Q: There are two chains to keep apart. The target is the Stage 0 sporulation protein A homolog, possibly just one domain of it.
Target sequence: MKLCKILVIDDDFPVGYLIKISLEAEGYEAVLALSGEEGLEKARASPPDLITLDVLMPEMDGFEVMEALKRDEALNSIPVMMISVVNEIRKKKGMEMGAADYLLKPIDFDNLLDRMRGLEINEKERDED
The binder is a 63-residue minibinder, and it is the first reference.
Starting binder sequence: SRRRRRFLAAYALILRVVEAGPDANDEVMDREIDEELERYGISDDEEYKKRLKKDFRGPLRRR

Co-folded model of the target and the binder:
């Protein structure tokens, strides 16, 4: 797959915007949603190529967003990178729910980019057959 | 690296915008953006500078 449009879901505006503008500086189209519900609305209106999803959010947390994405046939194939503070149980849960990756806060943007590029490379390697 | 320097500069500026609120003076913010990018050695990144200045005059300040 080729990543062009990224949806950033994070209720912490300074963190979410920082990710958004950093991705735009790298040439991506990035959209910010400040809640799980806003994130789902934006994903349905214009499906992204990748979602970065904060886990700890008020009202609708990242796991609830994952469940909603999985139930929507138009969105259930979009790779999701979950982002949270360290917790082995949450990491295991997210990966079992089908997250493409699970990253630690505070965000290391170089690491985020490396993980995103890894998703693009893995798709190319799978197509070589 | 330039990517890391862009990230750190934006982080510092975003925190200042959040503290300053919607009444921040555009010319003061433009000057602060220029100074912070210079501090990190990336003042020649004209597209990044333009994007920060545009955002701080509009959508970011309304949050």
């Amino acid at each position: 797959m080729k990543l062009c449009k990224i949806l950033v879901i994070d209720d912490d505006f300074p963190v979410g915007y920082l990710i958004k503008i950093s991705l735009e500086a790298e040439g991506y189209e990035a959209v910010l949603a400040l809640s799980g519900e806003e994130g789902l609305e934006k994903a349905r209106a214009s499906p992204p190529d990748l979602i970065t999803l904060d886990v700890l959010m008020p009202e609708m947390d990242g796991f609830e967003v994952m469940e909603a994405l999985k139930r929507d046939e138009a969105l259930n194939s979009i790779p999701v990178m979950m982002i949270s503070v360290v917790n082995e149980i949450r990491k295991k849960k997210g990966m079992e729910m089908g997250a493409a990756d699970y990253l630690l806060k505070p965000i290391d943007f170089d690491n985020l980019l490396d993980r995103m590029r890894g998703l693009e490379i893995n798709e190319k390697e799978r197509d070589e057959d | 690296s330039r990517r890391r320097r862009r990230f750190l500069a934006a982080y510092a500026l975003i925190l200042r915008v959040v503290e300053a609120g919607p009444d921040a003076n555009d010319e003061v913010m433009d000057r602060e953006i220029d100074e912070e990018l210079e501090r990190y050695g990336i003042s020649d990144d004209e597209e990044y500078k333009k994007r920060l200045k545009k955002d701080f005059r509009g959508p970011l300040r309304r949050r």
Which part of the target does the binder face?

A: Mostly a helical surface. One stretch runs from the target's F13 to E26, with P14, Y17, L18, I21, E24 and A25 along it. Beside it lie I107, D108, F109, D110 and L113. The surface is greasy in the middle, with acidic residues (E24, E26, D108, D110) around it. The binder meets it with helix 1, helix 3 and its C-terminal loop. Structures and outcomes here are all computed by a prediction model, not measured, and real binding may differ.

Q: Start with I14 on binder helix 1, which packs against the target's P14, Y17 and L18. Is the I14->G mutant going to bind the target worse?

A: Yes, worse, by prediction. The model gives no reliable placement for G14, so its new contacts can't be read. Glycine has no side chain, so the likely cost is the greasy contact I14 made with those three residues. The reference stays as it is.

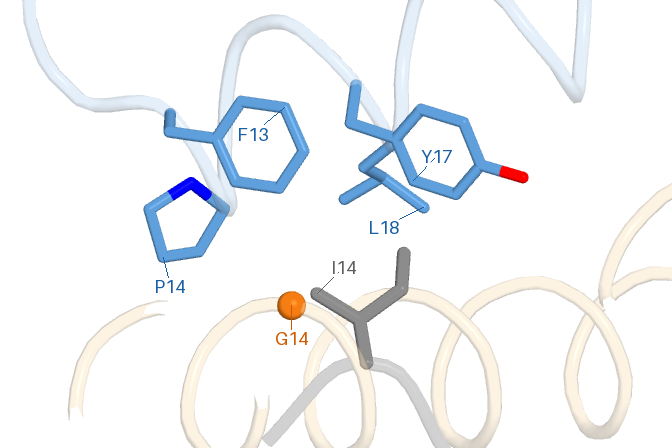
Close-up of I14->G, with the old side chain in gray, the new residue in orange and the target's F13, P14, Y17 and L18 in blue. Only one of the repeated predictions is pictured each time, with dashes for its possible hydrogen bonds; the text follows the consensus of the predictions, so the two can differ.

Q: Now R3->D/I14->M. R3, also on helix 1, forms salt bridges with the target's E26 and D110 and packs on E26, F109 and L113, though it sits near the like-charged R117. I14 is as before. Is the R3->D/I14->M mutant a weaker or stronger partner for the target?

A: Weaker, it appears from the prediction, and the reference is unchanged. Neither new side chain is placed reliably. D3 would put a negative charge where R3 pairs with two acids, which probably hurts, but the pair can't show how much each mutation contributes.

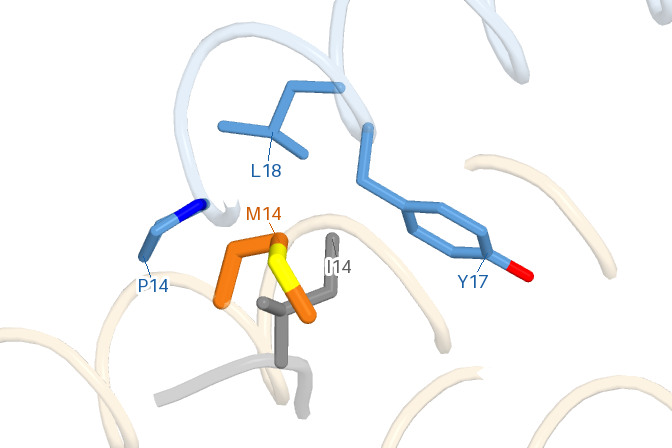
Close-up of I14->M, with the target's P14, Y17 and L18.

Q: Next is I14->M/Y48->R. Y48, on helix 3, packs only on the target's A25. Is this mutant predicted to bind the target more strongly?

A: No, it appears to bind more weakly, so the reference stands. The pose is again too uncertain to give contacts for M14 or R48. R48 would swap an aromatic ring for a positive charge beside a small greasy residue, a plausible handicap, but M14 is present too and the blame can't be divided.

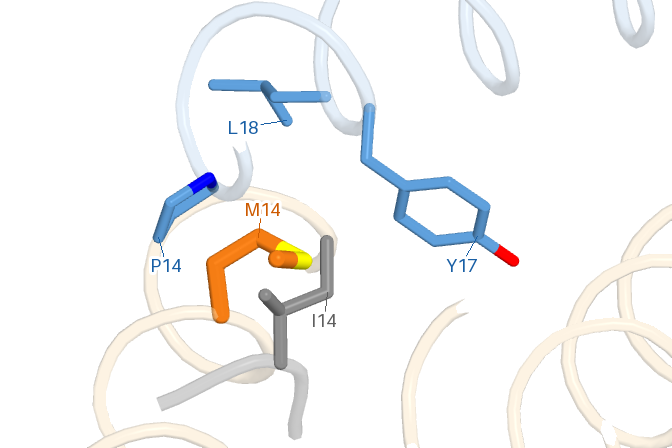
Close-up of I14->M, with the target's P14, Y17 and L18.

Q: Take F7->M/L52->Y. F7 on helix 1 packs on the target's L18 and F109, and L52 on helix 3 packs on I21. Would you keep this mutant or drop it?

A: Drop it; predicted binding suffers. No trustworthy contacts emerge for M7 or Y52. M7 is still greasy but has no aromatic ring to set against F109, which may matter. Y52 could be at fault as well.

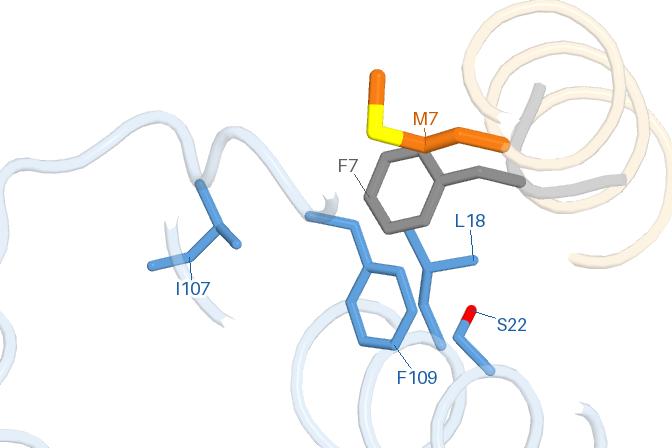
Close-up of F7->M, laid onto the earlier design's pose, with the target's L18, S22, I107 and F109.

Q: Y48->F/D55->K changes two helix 3 residues. Y48 touches A25, while D55 packs on and hydrogen-bonds to the target's Y17 but sits near the like-charged E24. Is this mutant going to bind the target worse?

A: No, about equally, by prediction, so the reference is kept. F48 has no steady contact with the target. K55 gives up Y17, packs on I21 and forms a salt bridge with E24, though it lies near the positive K20. Elsewhere, the binder's S1 hydrogen-bonds to D110, and F7 reaches S22 and I107. Gains and losses may simply cancel.

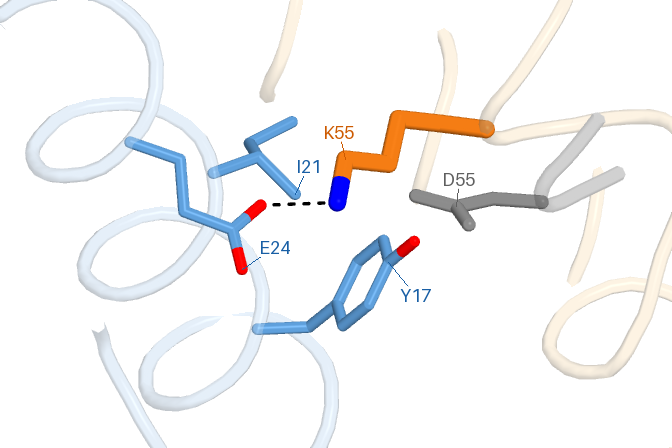
Close-up of D55->K, with the target's Y17, I21 and E24.

Q: F7->M/D55->N also touches position 55. F7 packs on L18 and F109, and D55 has its Y17 contacts and the nearby E24. Is the mutant a weaker or stronger partner for the target?

A: Weaker, it appears from the prediction. The reference remains. Neither M7 nor N55 is placed with confidence. N55 would remove the charge clash with E24 without adding any attraction, but with M7 alongside, this says little about position 55.

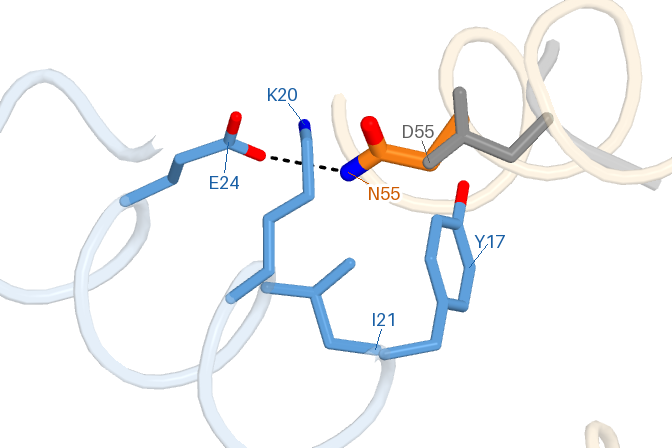
Close-up of D55->N, with the target's Y17, K20, I21 and E24.

Q: Now F7->Y alone, starting from the same contacts with L18 and F109. Is this mutant predicted to bind the target more strongly?

A: No, it appears comparable, and the reference is retained. Y7 still packs on L18 and F109, and its side chain adds a hydrogen bond to the backbone of the target's I107. Keeping the aromatic ring probably preserves the contact, while the extra hydrogen bond brings no visible gain.

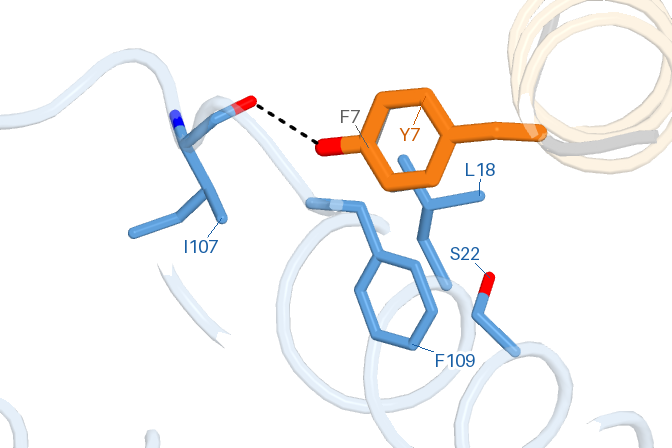
Close-up of F7->Y, with the target's L18, S22, I107 and F109.

Q: And F7->M alone, with the same old contacts? Would you keep that mutant or drop it?

A: Drop it; binding is predicted to suffer even with no second mutation. M7's contacts can't be read reliably. Since tyrosine is tolerated here and methionine isn't, an aromatic ring seems to be what the spot beside L18 and F109 favors.

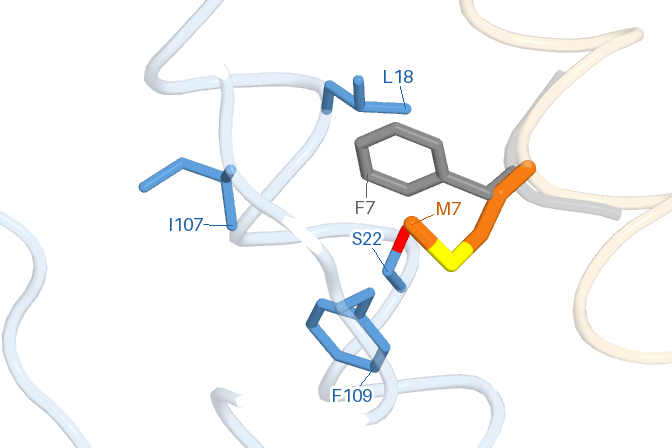
Close-up of F7->M, with the target's L18, S22, I107 and F109.

Q: R51 on helix 3 packs on the target's I21 and E24. Is the R51->F mutant going to bind the target worse?

A: No, far better, by prediction, and it becomes the reference. F51 packs on I21, E24 and also A25. On helix 1, F7 gains S22, while Y11 and L15 gain P14; R6 loses its salt bridge with E26. A greasy ring probably suits I21 and A25 better than a charged arginine does.

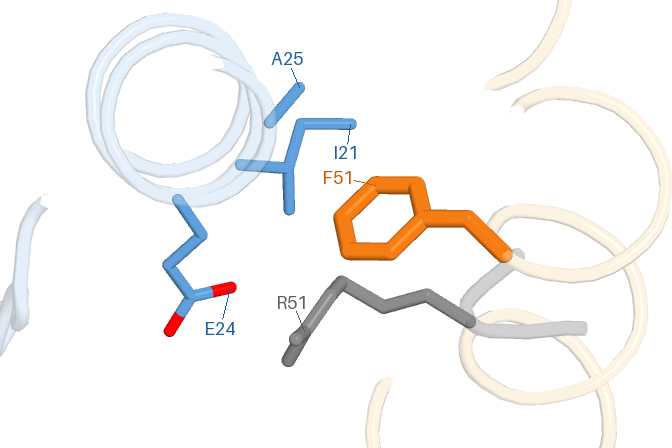
Close-up of R51->F, with the target's I21, E24 and A25.

Q: With F51 in the reference, consider V28 on helix 2, which has no steady contact with the target. Is the V28->P mutant a weaker or stronger partner for the target?

A: Far weaker, it appears from the prediction, so the F51 reference stays. The pose is not reliable. With no target contact to lose, the likely problem is inside the binder: proline fits poorly within a helix and may disturb the fold that holds the interface together.

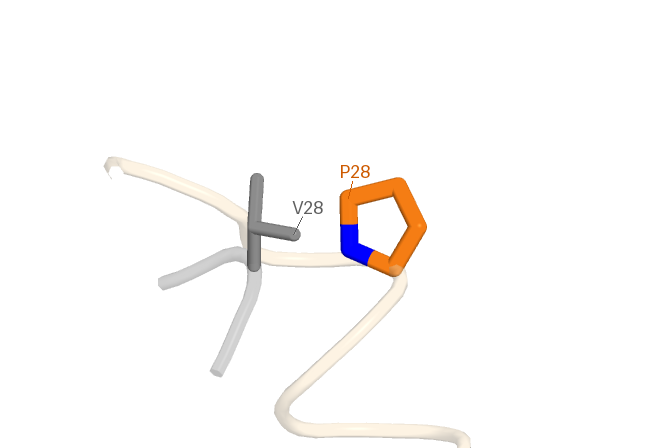
Close-up of V28->P, laid onto the earlier design's pose, with no target residue close enough to be drawn.

Q: F7->I/F51->H changes two interface residues. In this reference F7 packs on L18, S22, I107 and F109, and F51 packs on I21, E24 and A25. Is the mutant predicted to bind the target more strongly?

A: No, it appears to bind far more weakly, and the reference holds. Neither I7 nor H51 gets a dependable placement. I7 lacks the aromatic ring, and H51 is more polar than phenylalanine in a greasy spot. Either could contribute, and the shares are unknown.

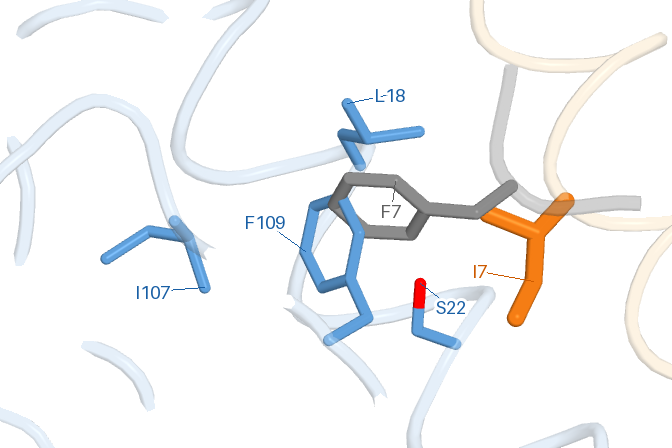
Close-up of F7->I, with the target's L18, S22, I107 and F109.

Q: I14->M now comes by itself, with I14 still on P14, Y17 and L18. Would you keep this mutant or drop it?

A: Drop it; predicted binding suffers greatly. M14's contacts remain unclear. Methionine is greasy too, so lost greasiness doesn't explain the result. The site may be particular about side-chain shape, but the contacts don't settle it.

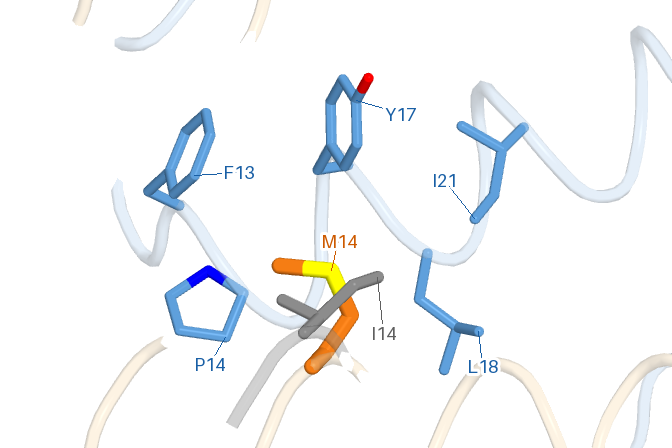
Close-up of I14->M, with the target's F13, P14, Y17, L18 and I21.

Q: What about I14->F/F51->M? I14 covers P14, Y17 and L18, and F51 covers I21, E24 and A25. Is this mutant going to bind the target worse?

A: Yes, far worse, by prediction, leaving the reference alone. No contacts can be trusted for F14 or M51. F14 is bulkier than isoleucine and may not fit, while M51 loses the ring. The two effects can't be separated.

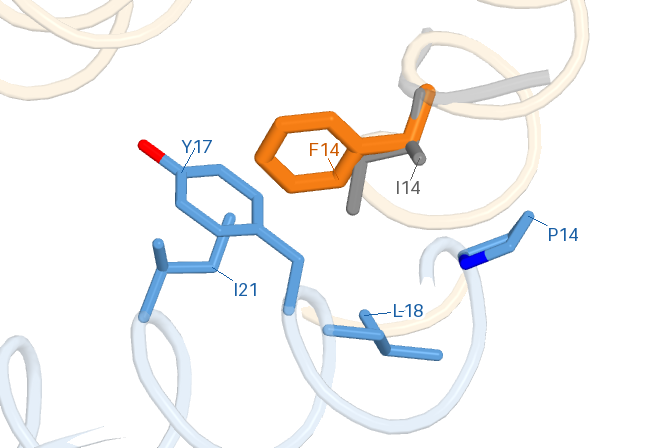
Close-up of I14->F, laid onto the earlier design's pose, with the target's P14, Y17, L18 and I21.

Q: D55->K returns, this time alone and beside F51. D55 still contacts Y17 and sits near E24. Is the mutant a weaker or stronger partner for the target?

A: Stronger, it appears from the prediction, and K55 joins F51 in the reference. K55 gives up Y17, packs on I21 and forms a salt bridge with E24. Turning a like-charge clash into an attraction is the likely benefit. The earlier, neutral result came with Y48->F and without F51, so the two cases aren't a direct comparison.

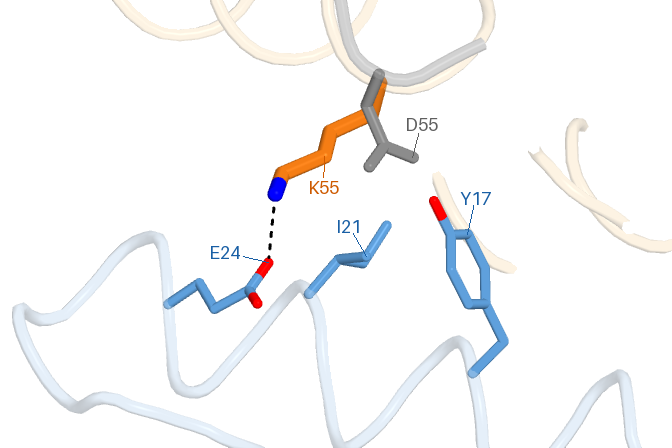
Close-up of D55->K, with the target's Y17, I21 and E24.

Q: F7->Y/F51->W keeps both positions aromatic. F7 packs on L18, S22, I107 and F109, and F51 on I21, E24 and A25. Is this mutant predicted to bind the target more strongly?

A: No, it appears to bind far more weakly, so the reference is unchanged. Yet Y7 keeps L18, S22 and F109, losing only I107, and W51 keeps all three of its neighbors. The contacts don't explain so large a drop. Tryptophan's extra bulk is one suspect, but the pair doesn't isolate it.

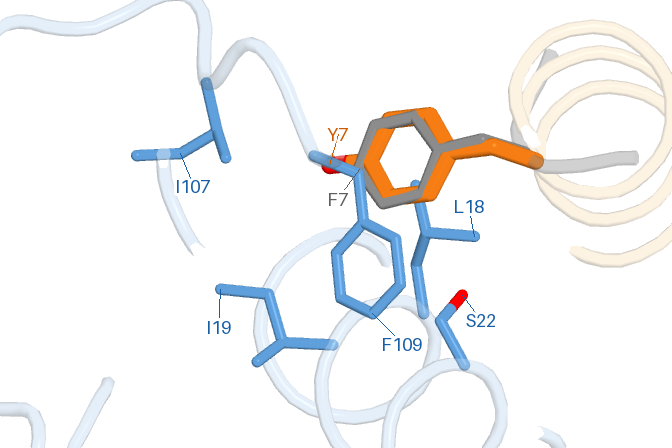
Close-up of F7->Y, with the target's L18, I19, S22, I107 and F109.

Q: G58->E/R63->Q alters the C-terminal loop, where neither G58 nor R63 has a steady target contact. Would you keep this mutant or drop it?

A: Keep it; predicted binding improves, and it becomes the reference. E58 still touches nothing steadily, but Q63 packs on and hydrogen-bonds to the target's Y17. Elsewhere, R4 forms a salt bridge with D110, V18 packs on P14 and R61 packs on F13. Q63's polar contact may help, though the gain belongs to the pair.

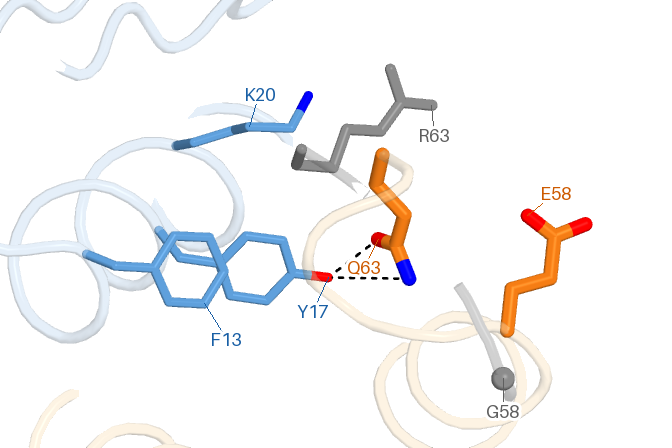
Close-up of R63->Q and G58->E, with the target's F13, Y17 and K20.

Q: So which design comes out best?

A: This reference, carrying R51->F, D55->K, G58->E and R63->Q. It is predicted to bind far better than the starting design, with a confidently modelled interface.
Final binder sequence: SRRRRRFLAAYALILRVVEAGPDANDEVMDREIDEELERYGISDDEEYKKFLKKKFREPLRRQ

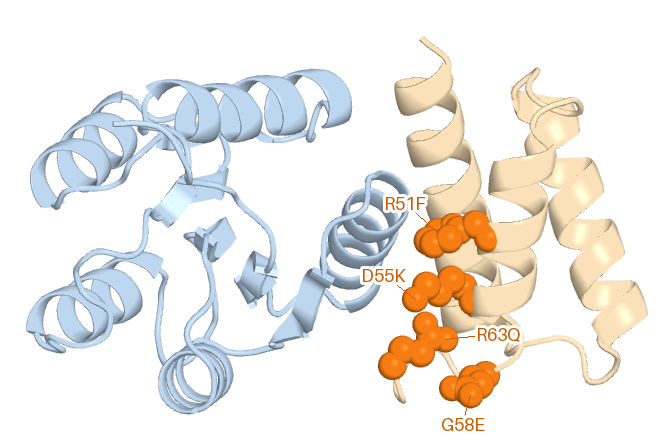
The whole final complex, with the target in pale blue, the binder in pale orange and the side chains that differ from the start as orange spheres.

Q: What does this target want from a binder?

A: The predictions favor a greasy core with charges matched around it. On helix 1, position 14 should stay isoleucine against P14, Y17 and L18: glycine and methionine each fail alone, and phenylalanine fails in a pair. Position 7 wants an aromatic ring near L18 and F109. Methionine fails there alone, while tyrosine merely matches phenylalanine in the starting design. On helix 3, phenylalanine at 51 suits I21 and A25 far better than arginine; histidine, methionine and tryptophan were tried only in losing pairs, so their own effects remain open. Position 55 favors lysine, which can pair with E24, over aspartate, which sits near that like charge.

At the edge, R3 and R4 face the acidic E26, D108 and D110, so positive side chains make sense there, though reversing R3's charge was tried only alongside another mutation. In the loop, Q63 offers Y17 a polar partner, with its separate value unproven. What to avoid is acid facing the target's acids, loss of the ring at 7, and proline within a supporting helix, even one that never touches the target.